# Designing a nanobody against ketohydroxyglutarate aldolase

The target was ketohydroxyglutarate aldolase from *Ornithinimicrobium cerasi*.

Target sequence: MTSRRVTVTVDDGHVDAVLDVAAELARRGMTVESVLQALGIVTGTADHPEELRDVPGVLSVDAEQDVRLAPPGADVQAAEVSPDG

Starting nanobody, numbered sequentially along the chain: EVQLQESGGGLVQAGGSLRLSCAASGRTSRILAMGWFRQAPGKEREFVAEIFSSSDRTYYADSVKGRFTISRDNAKNTVYLQMNSLKPEDTAVYYCAALLLGRPNFDYWGQGTQVTVSS

Modelled complex:
């Protein structure tokens, strides 16, 4: 599986423990890049975002797919990321 | 940057106890967790114990549960591993490690401290 960008929302009852939730997410395979403690949000990447939902204190996990704007056979000079069409 | 310094290793008879210490310095505010790993000769490094930076949440390898205790002194930025009921199989170099924000795993390590358990 490829690594996907994830946004994890921590429930209101765990706002003071967002860093603990972040450390637990890291145990479950998340690379934690940012912790927005006042908002209860943890962001980063994960290969298996579905495994993060069981972490205590997690309200939601939103995983996004990489989006490559690869016009079919048109402009190949898109992002530094390679084309996918 | 984070720097980790272990101490407290040594030679001990089976059934005995040792306490390892790991002092962290530098940009310690980015540490999510600290832990202990060990490597016996000819074996891969293995997880021993972990403690979270902002709480006392801990995890242990099955092989050490009930015998080892990890703890932290926040005022000293120091993590301890209390090792009781030591067995010859616990002989290894013990490494302190830190998990930092933005890193995929534990990738800050101390130099290691030797623990030798004689029978």
């Amino acid at each position: 599986m490829t690594s996907r960008r994830v946004t994890v929302t921590v429930d209101d009852g765990h706002v003071d423990a967002v860093l603990d939730v972040a450390a637990e997410l890291a145990r479950r395979g998340m690379t934690v890049e940012s912790v927005l403690q006042a908002l209860g949000i943890v962001t980063g990447t994960a290969d298996h975002p579905e495994e993060l939902r069981d972490v205590p204190g997690v309200l939601s996990v939103d995983a996004e797919q990489d989006v490559r704007l690869a016009p079919p056979g048109a402009d190949v000079q898109a992002a530094e990321v390679s084309p996918d069409g | 940057e984070v720097q980790l310094q272990e101490s407290g290793g040594g030679l001990v008879q089976a059934g005995g106890s040792l306490r390892l210490s790991c002092a962290a310095s530098g940009r310690t505010s980015r540490i999510l967790a600290m832990g202990w790993f060990r490597q016996a000769p000819g074996k891969e490094r293995e997880f021993v114990a972990e403690i979270f930076s902002s709480s006392d949440r801990t995890y242990y390898a099955d092989s050490v549960k009930g015998r080892f205790t990890i703890s932290r002194d926040n005022a000293k930025n120091t993590v301890y591993l209390q090792m009781n009921s030591l067995k010859p199989e616990d002989t290894a170099v013990y490494y302190c490690a830190a998990l930092l924000l933005g890193r995929p795993n534990f990738d800050y390590w101390g130099q290691g401290t030797q623990v030798t358990v004689s029978s």

All structures and outcomes here were computed, and none was confirmed by experiment.

## 1. P104→S/F106→Y

Given P104→S/F106→Y, the variant was expected to bind far more weakly than the starting design. In the binder's CDR3, P104 had only grazed target T31, and F106 had no consistent contact. The variant could not be placed reliably on the target, a loss these sparse contacts did not explain.

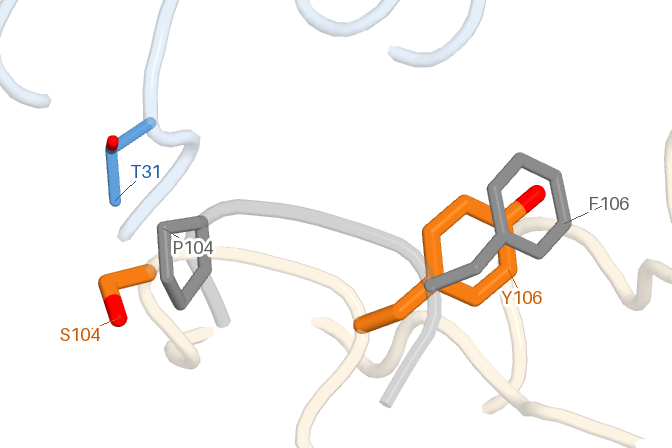
P104→S/F106→Y near target T31, with old side chains in gray, new ones in orange and target residues in blue. Each close-up shows one of several predicted models, with close polar atoms joined by dashes; some don't hold up in repeat predictions, and the text doesn't count them.

## 2. F52→H/S54→T

The binder with F52→H/S54→T was predicted to underperform the starting design badly. In CDR2, F52 had rested against D20, A23, E24 and R27 of a target helix, while S54 touched target L19 and hydrogen-bonded to D20. No dependable binding position emerged. Either the more polar ring or threonine's extra methyl group could have disturbed this patch.

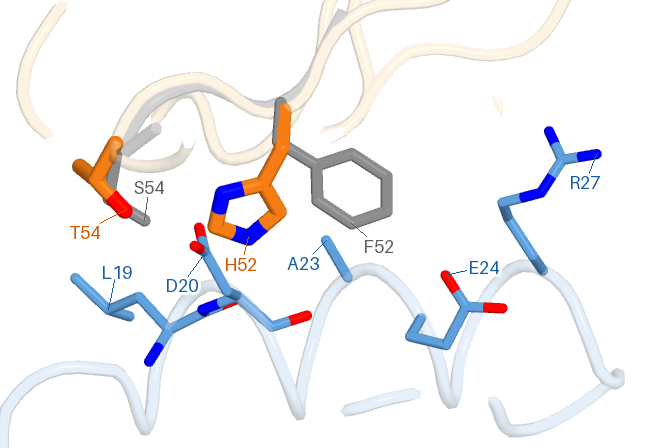
F52→H/S54→T laid onto the earlier design's pose, beside target L19, D20, A23, E24 and R27.

## 3. F52→L

The predicted affinity of the F52→L variant came out far behind that of the starting design, and its placement became uncertain. Leucine kept the hydrophobic character but lacked the flat ring. This lone mutation suggested that covering target A23 and the neighboring side chains required phenylalanine's shape as well.

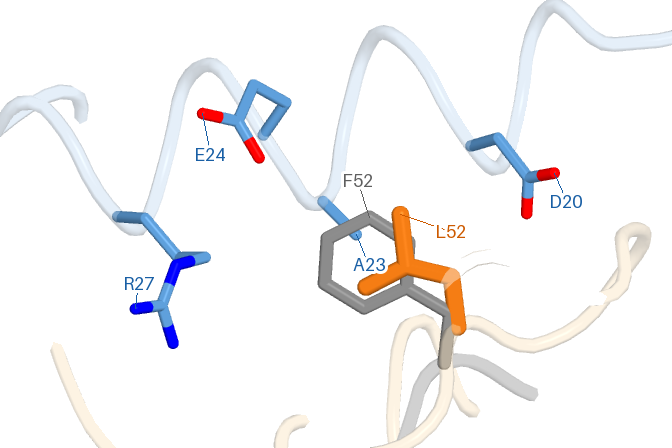
F52→L with target D20, A23, E24 and R27.

## 4. F52→R

In this binder, F52→R sharply reduced predicted binding and left no well-defined complex. Arginine might in principle have paired with target D20 or E24. However, a flexible, charged chain was probably a poor cover for target A23, and it could also have been repelled by target R27.

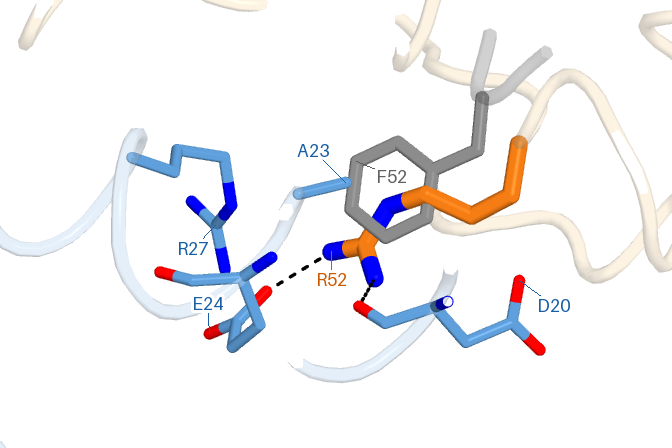
F52→R with target D20, A23, E24 and R27.

## 5. E50→Y/S54→R

Of the starting design and the E50→Y/S54→R variant, the better predicted binder was the starting design, by a wide margin. In CDR2, E50 had formed a salt bridge with target R27, and the small S54 had hydrogen-bonded to target D20. The variant found no reliable fit. Losing the charge pair was a plausible cause, although arginine's bulk could have contributed.

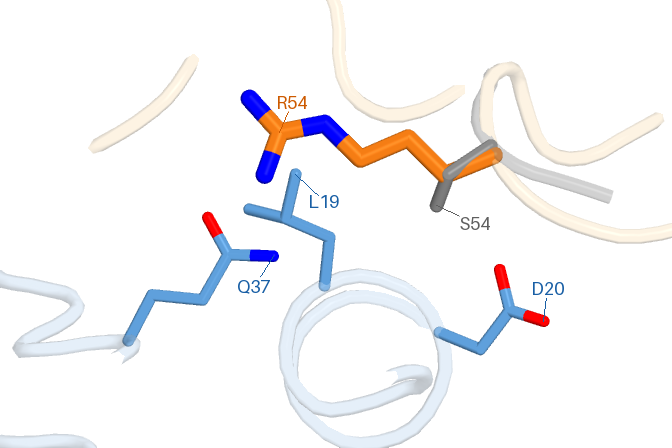
S54→R, with the variant laid onto the earlier design's pose, near target L19, D20 and Q37.

## 6. F52→Y/P104→E

The F52→Y/P104→E variant was predicted to bind much less tightly than the starting design, with its position on the target unresolved. Tyrosine added a hydroxyl to the ring that had lain against the target helix, and glutamate brought a charge near target T31. The hydroxyl may have fitted poorly, but the two effects could not be separated.

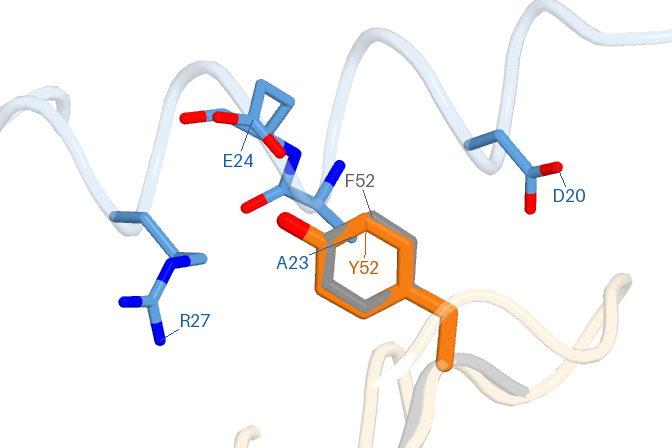
F52→Y, with the variant laid onto the earlier design's pose, beside target D20, A23, E24 and R27.

## 7. F52→L/L101→F

Given F52→L/L101→F, the variant was expected to fall far short of the starting design. L101, in CDR3, had made a hydrophobic contact with V32 on a target strand. The complex again lacked a trustworthy arrangement. Since F52→L alone had done the same, this revealed little about phenylalanine at 101.

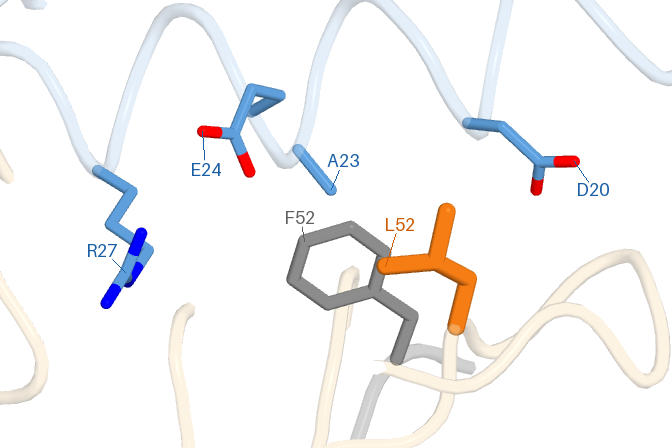
F52→L with target D20, A23, E24 and R27.

## 8. L101→N/G102→N

The binder with L101→N/G102→N fell well below the starting design in predicted binding and could not be positioned with confidence. L101 had leaned on target V32, while the backbone of binder G102 hydrogen-bonded to the backbone of that same valine. The asparagines removed both a nonpolar side chain and glycine's conformational freedom, either of which could have loosened the hold on the strand.

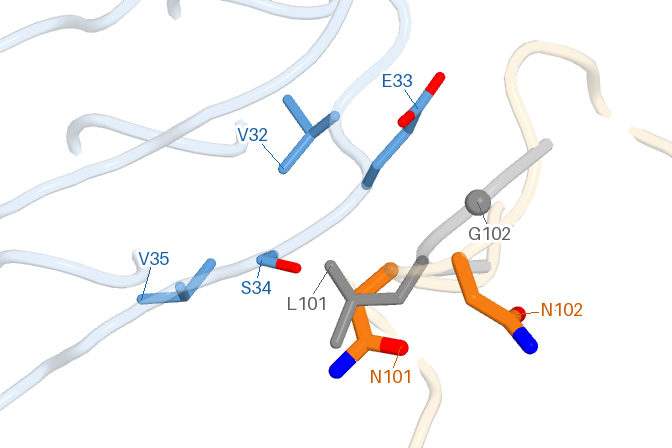
L101→N/G102→N laid onto the earlier design's pose, beside target V32, E33, S34 and V35.

## 9. F52→I/P104→M

The computed affinity of the F52→I/P104→M variant trailed the starting design's by a large margin, and no clear binding mode appeared. Isoleucine, like leucine, probably could not reproduce the ring's broad contact with the target helix. Methionine's part, at a position that had only brushed target T31, remained unknown.

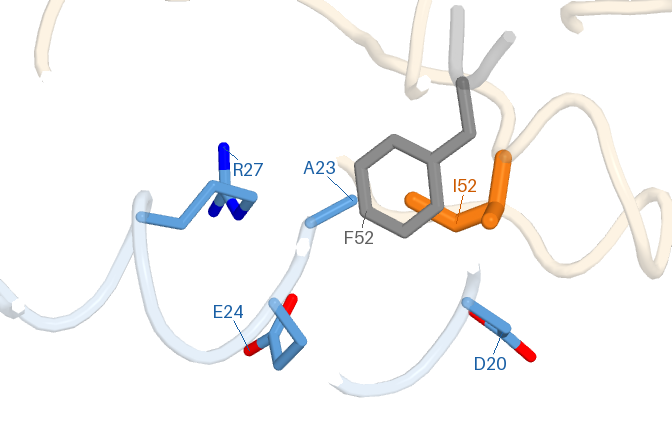
F52→I with target D20, A23, E24 and R27.

## 10. F52→K/S55→Y

In this binder, F52→K/S55→Y greatly weakened predicted binding and left the placement in doubt. Lysine put a positive charge where the ring had been, as arginine had. Tyrosine replaced a small CDR2 serine that had hydrogen-bonded to target D20, and its hydroxyl probably lay too far out to do the same. None of these mutations had been kept.

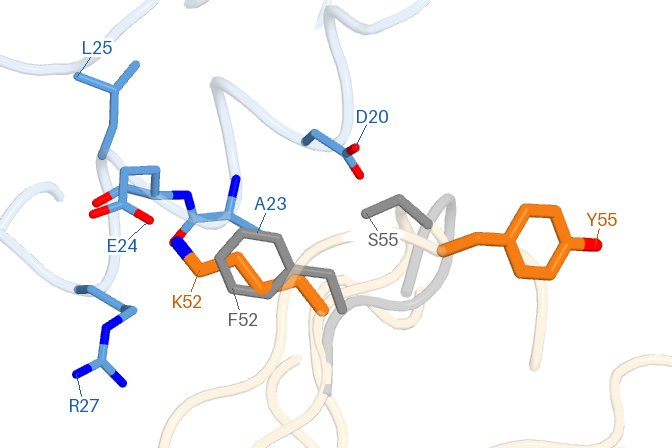
F52→K/S55→Y laid onto the earlier design's pose, near target D20, A23, E24, L25 and R27.

## 11. A33→I/R103→T

Between the starting design and the A33→I/R103→T variant, the better predicted binder was the variant. In CDR1, A33 had made no lasting contact, whereas I33 reached target A23 and R27. In CDR3, R103 had skimmed target T31 and V32, and T103 skimmed only T31. Isoleucine plausibly filled space beside the helix, though the pairing left the credit uncertain. Both mutations were carried forward in the best design so far.

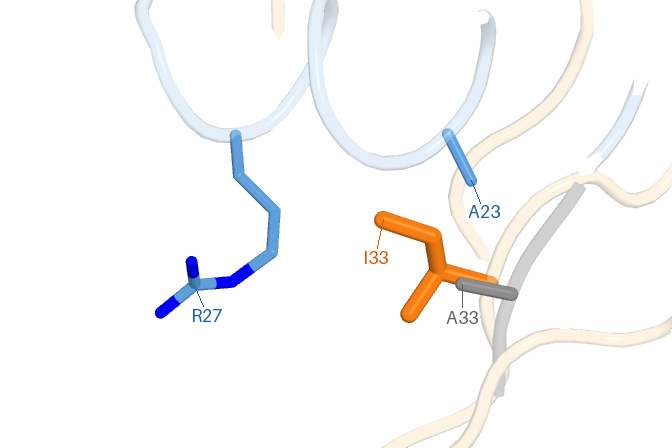
A33→I with target A23 and R27.

## 12. S54→R/L101→F

The S54→R/L101→F variant was modelled to bind far less tightly than the best design so far. Binder R54 touched target L19, as serine had in this background, and F101 kept the contact with target V32 while also reaching V35. The contacts did not account for the drop, although the larger side chains may have strained the fit. The pair was dropped.

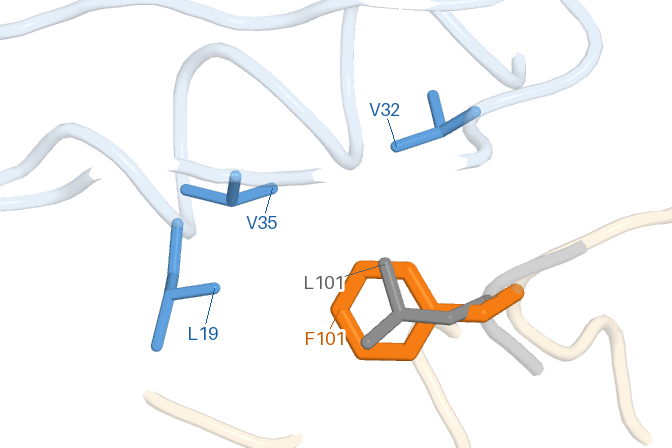
L101→F with target L19, V32 and V35.

## 13. N105→G

Given N105→G, the variant was expected to surpass the best design so far. Neither asparagine nor glycine at this CDR3 position made a persistent contact with the target, so any benefit was presumably indirect. Glycine may have let the loop adopt a more comfortable backbone shape. The mutation was kept.

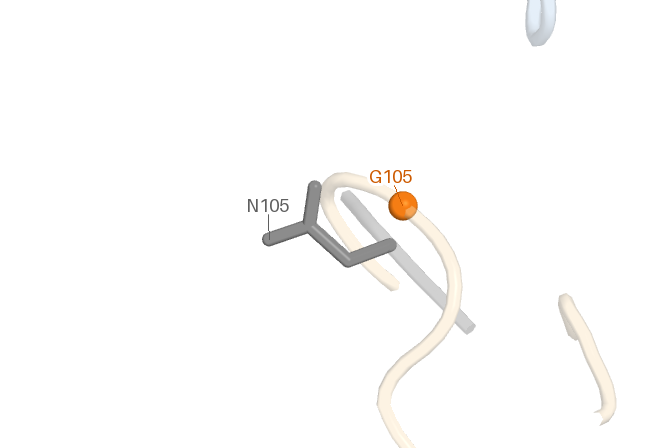
N105→G, with no target residue close enough to be drawn.

## 14. I33→V

The binder with I33→V was predicted to perform far worse than the best design so far. Binder I33 had nestled against target A23 and R27, and with valine, just one carbon smaller, the complex lost its reliable placement. Isoleucine's reach appeared to matter in this background. Yet the starting design had been placed with alanine here, so size alone was an incomplete explanation. I33 stayed.

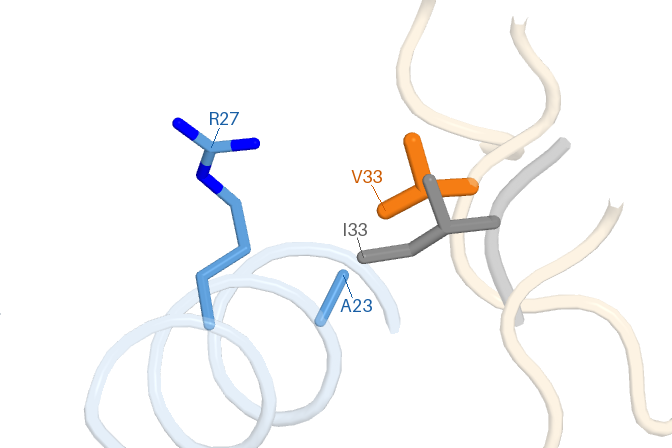
I33→V with target A23 and R27.

## 15. P104→A

The predicted affinity of the P104→A variant came out about even with the best design so far. Alanine, like proline, only brushed target T31. The proline ring thus seemed dispensable here, hinting that the earlier losses involving 104 came from the accompanying mutations or the particular replacements. With no gain, P104 was retained.

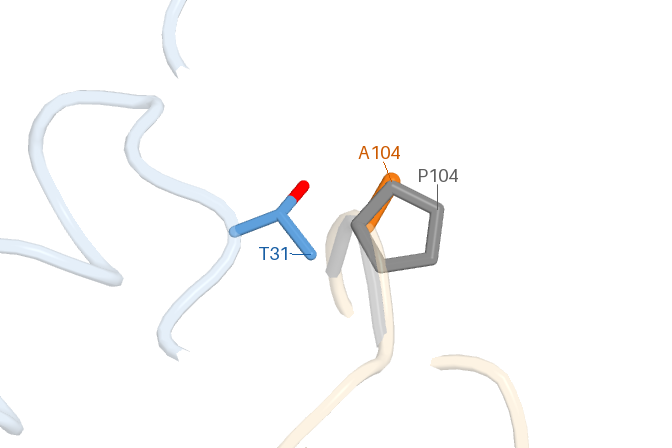
P104→A with target T31.

## 16. Y59→Q/G102→Y

In this binder, Y59→Q/G102→Y cut predicted binding steeply relative to the best design so far. In CDR2, Y59 had hydrogen-bonded to target E24 and lain against R27, while G102 had made the backbone bond to target V32. No credible arrangement remained. Glutamine lacked tyrosine's flat surface, and a ring at 102 may have crowded the strand. Neither was kept.

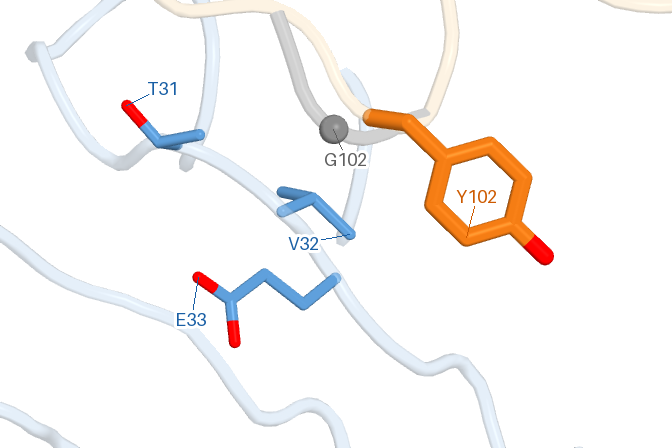
G102→Y with target T31, V32 and E33.

## 17. G102→S/P104→R

Of the best design so far and the G102→S/P104→R variant, the former was the better predicted binder. Binder S102 preserved the backbone hydrogen bond with target V32, and R104 traded a light touch on target T31 for a salt bridge with target D47. The contacts alone did not explain the decline. An exposed salt bridge often contributes little, and serine may have strained the loop. Both mutations were set aside.

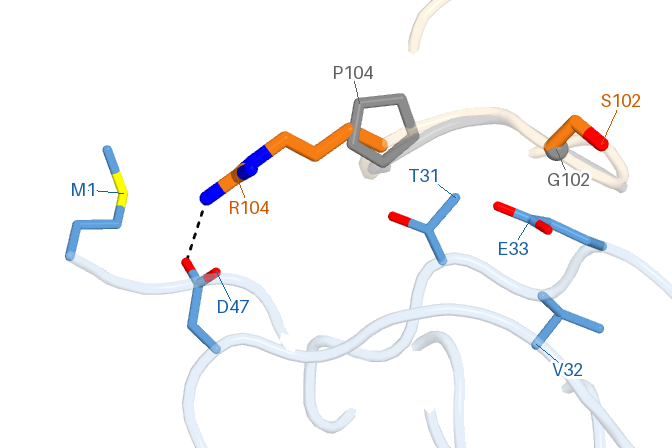
G102→S/P104→R with target M1, T31, V32, E33 and D47.

## 18. T58→A/L99→W

The T58→A/L99→W variant was predicted to bind more tightly than the best design so far. In CDR3, L99 had touched target A26, and W99 extended that contact to R27. Binder Y59 also gained a hydrogen bond to target R27, while position 58, in CDR2, stayed out of regular contact. Tryptophan's broad ring, well suited to lying along an arginine, was the likelier contributor, though it was not tested alone. Both mutations were carried forward.

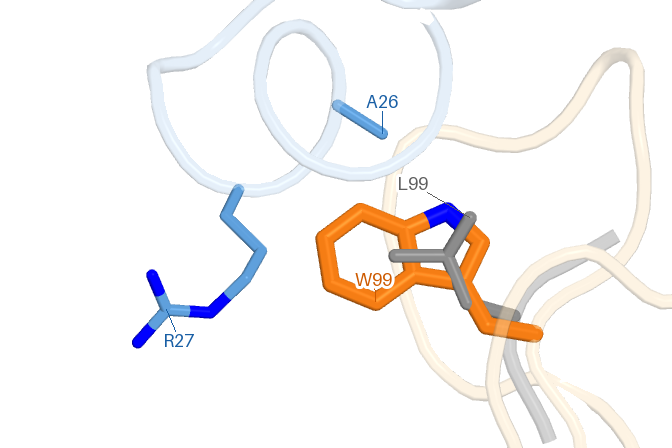
L99→W with target A26 and R27.

## 19. T103→N

Given T103→N, the variant was expected to roughly equal the best design so far. Both polar side chains made only glancing contact with target T31. Binder Y59 lost its hydrogen bond to target R27 without an evident penalty, suggesting that this bond was not essential. T103 was retained.

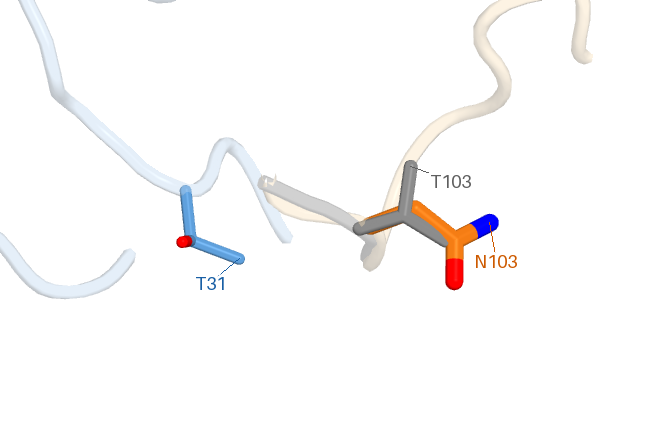
T103→N with target T31.

## What the predictions favored

The best design overall carried A33→I/T58→A/L99→W/R103→T/N105→G. It had a confidently modelled interface and was predicted to bind far better than the start.

Final sequence: EVQLQESGGGLVQAGGSLRLSCAASGRTSRILIMGWFRQAPGKEREFVAEIFSSSDRAYYADSVKGRFTISRDNAKNTVYLQMNSLKPEDTAVYYCAAWLLGTPGFDYWGQGTQVTVSS

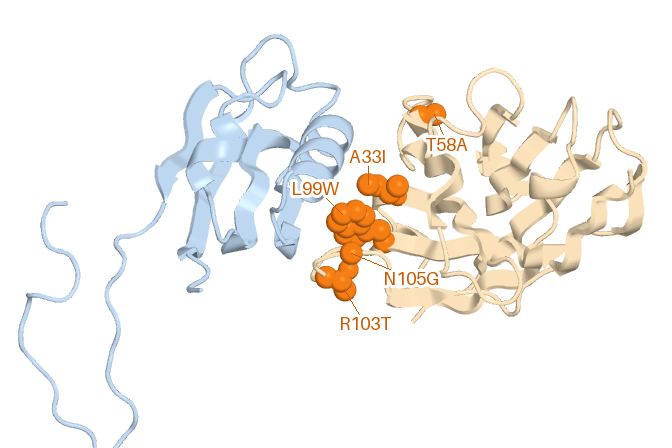
The whole final complex, with the target in pale blue, the binder in pale orange and side chains that differ from the start as orange spheres.

On the target helix, the predictions favored nonpolar and aromatic cover for A23, A26 and R27. Binder F52 was the clearest requirement, since every variant replacing it fared far worse. Isoleucine at 33 was strongly preferred to valine, and tryptophan suited 99. Polar partners surrounded this core: binder E50 paired with target R27, R57 paired with E24, Y59 hydrogen-bonded to both, and the small S54 and S55 hydrogen-bonded to D20.

On the target strand, the favored design held V32 with binder L32 and L101 and a backbone hydrogen bond from G102. Glycine was preferred at 105, away from the target, while 103 tolerated asparagine and 104 tolerated alanine.

The predictions argued against replacing F52 or shortening I33. More tentatively, because these mutations came in pairs, they also disfavored giving up E50 or Y59, putting bulky residues at 54 or 55, and altering L101 or G102.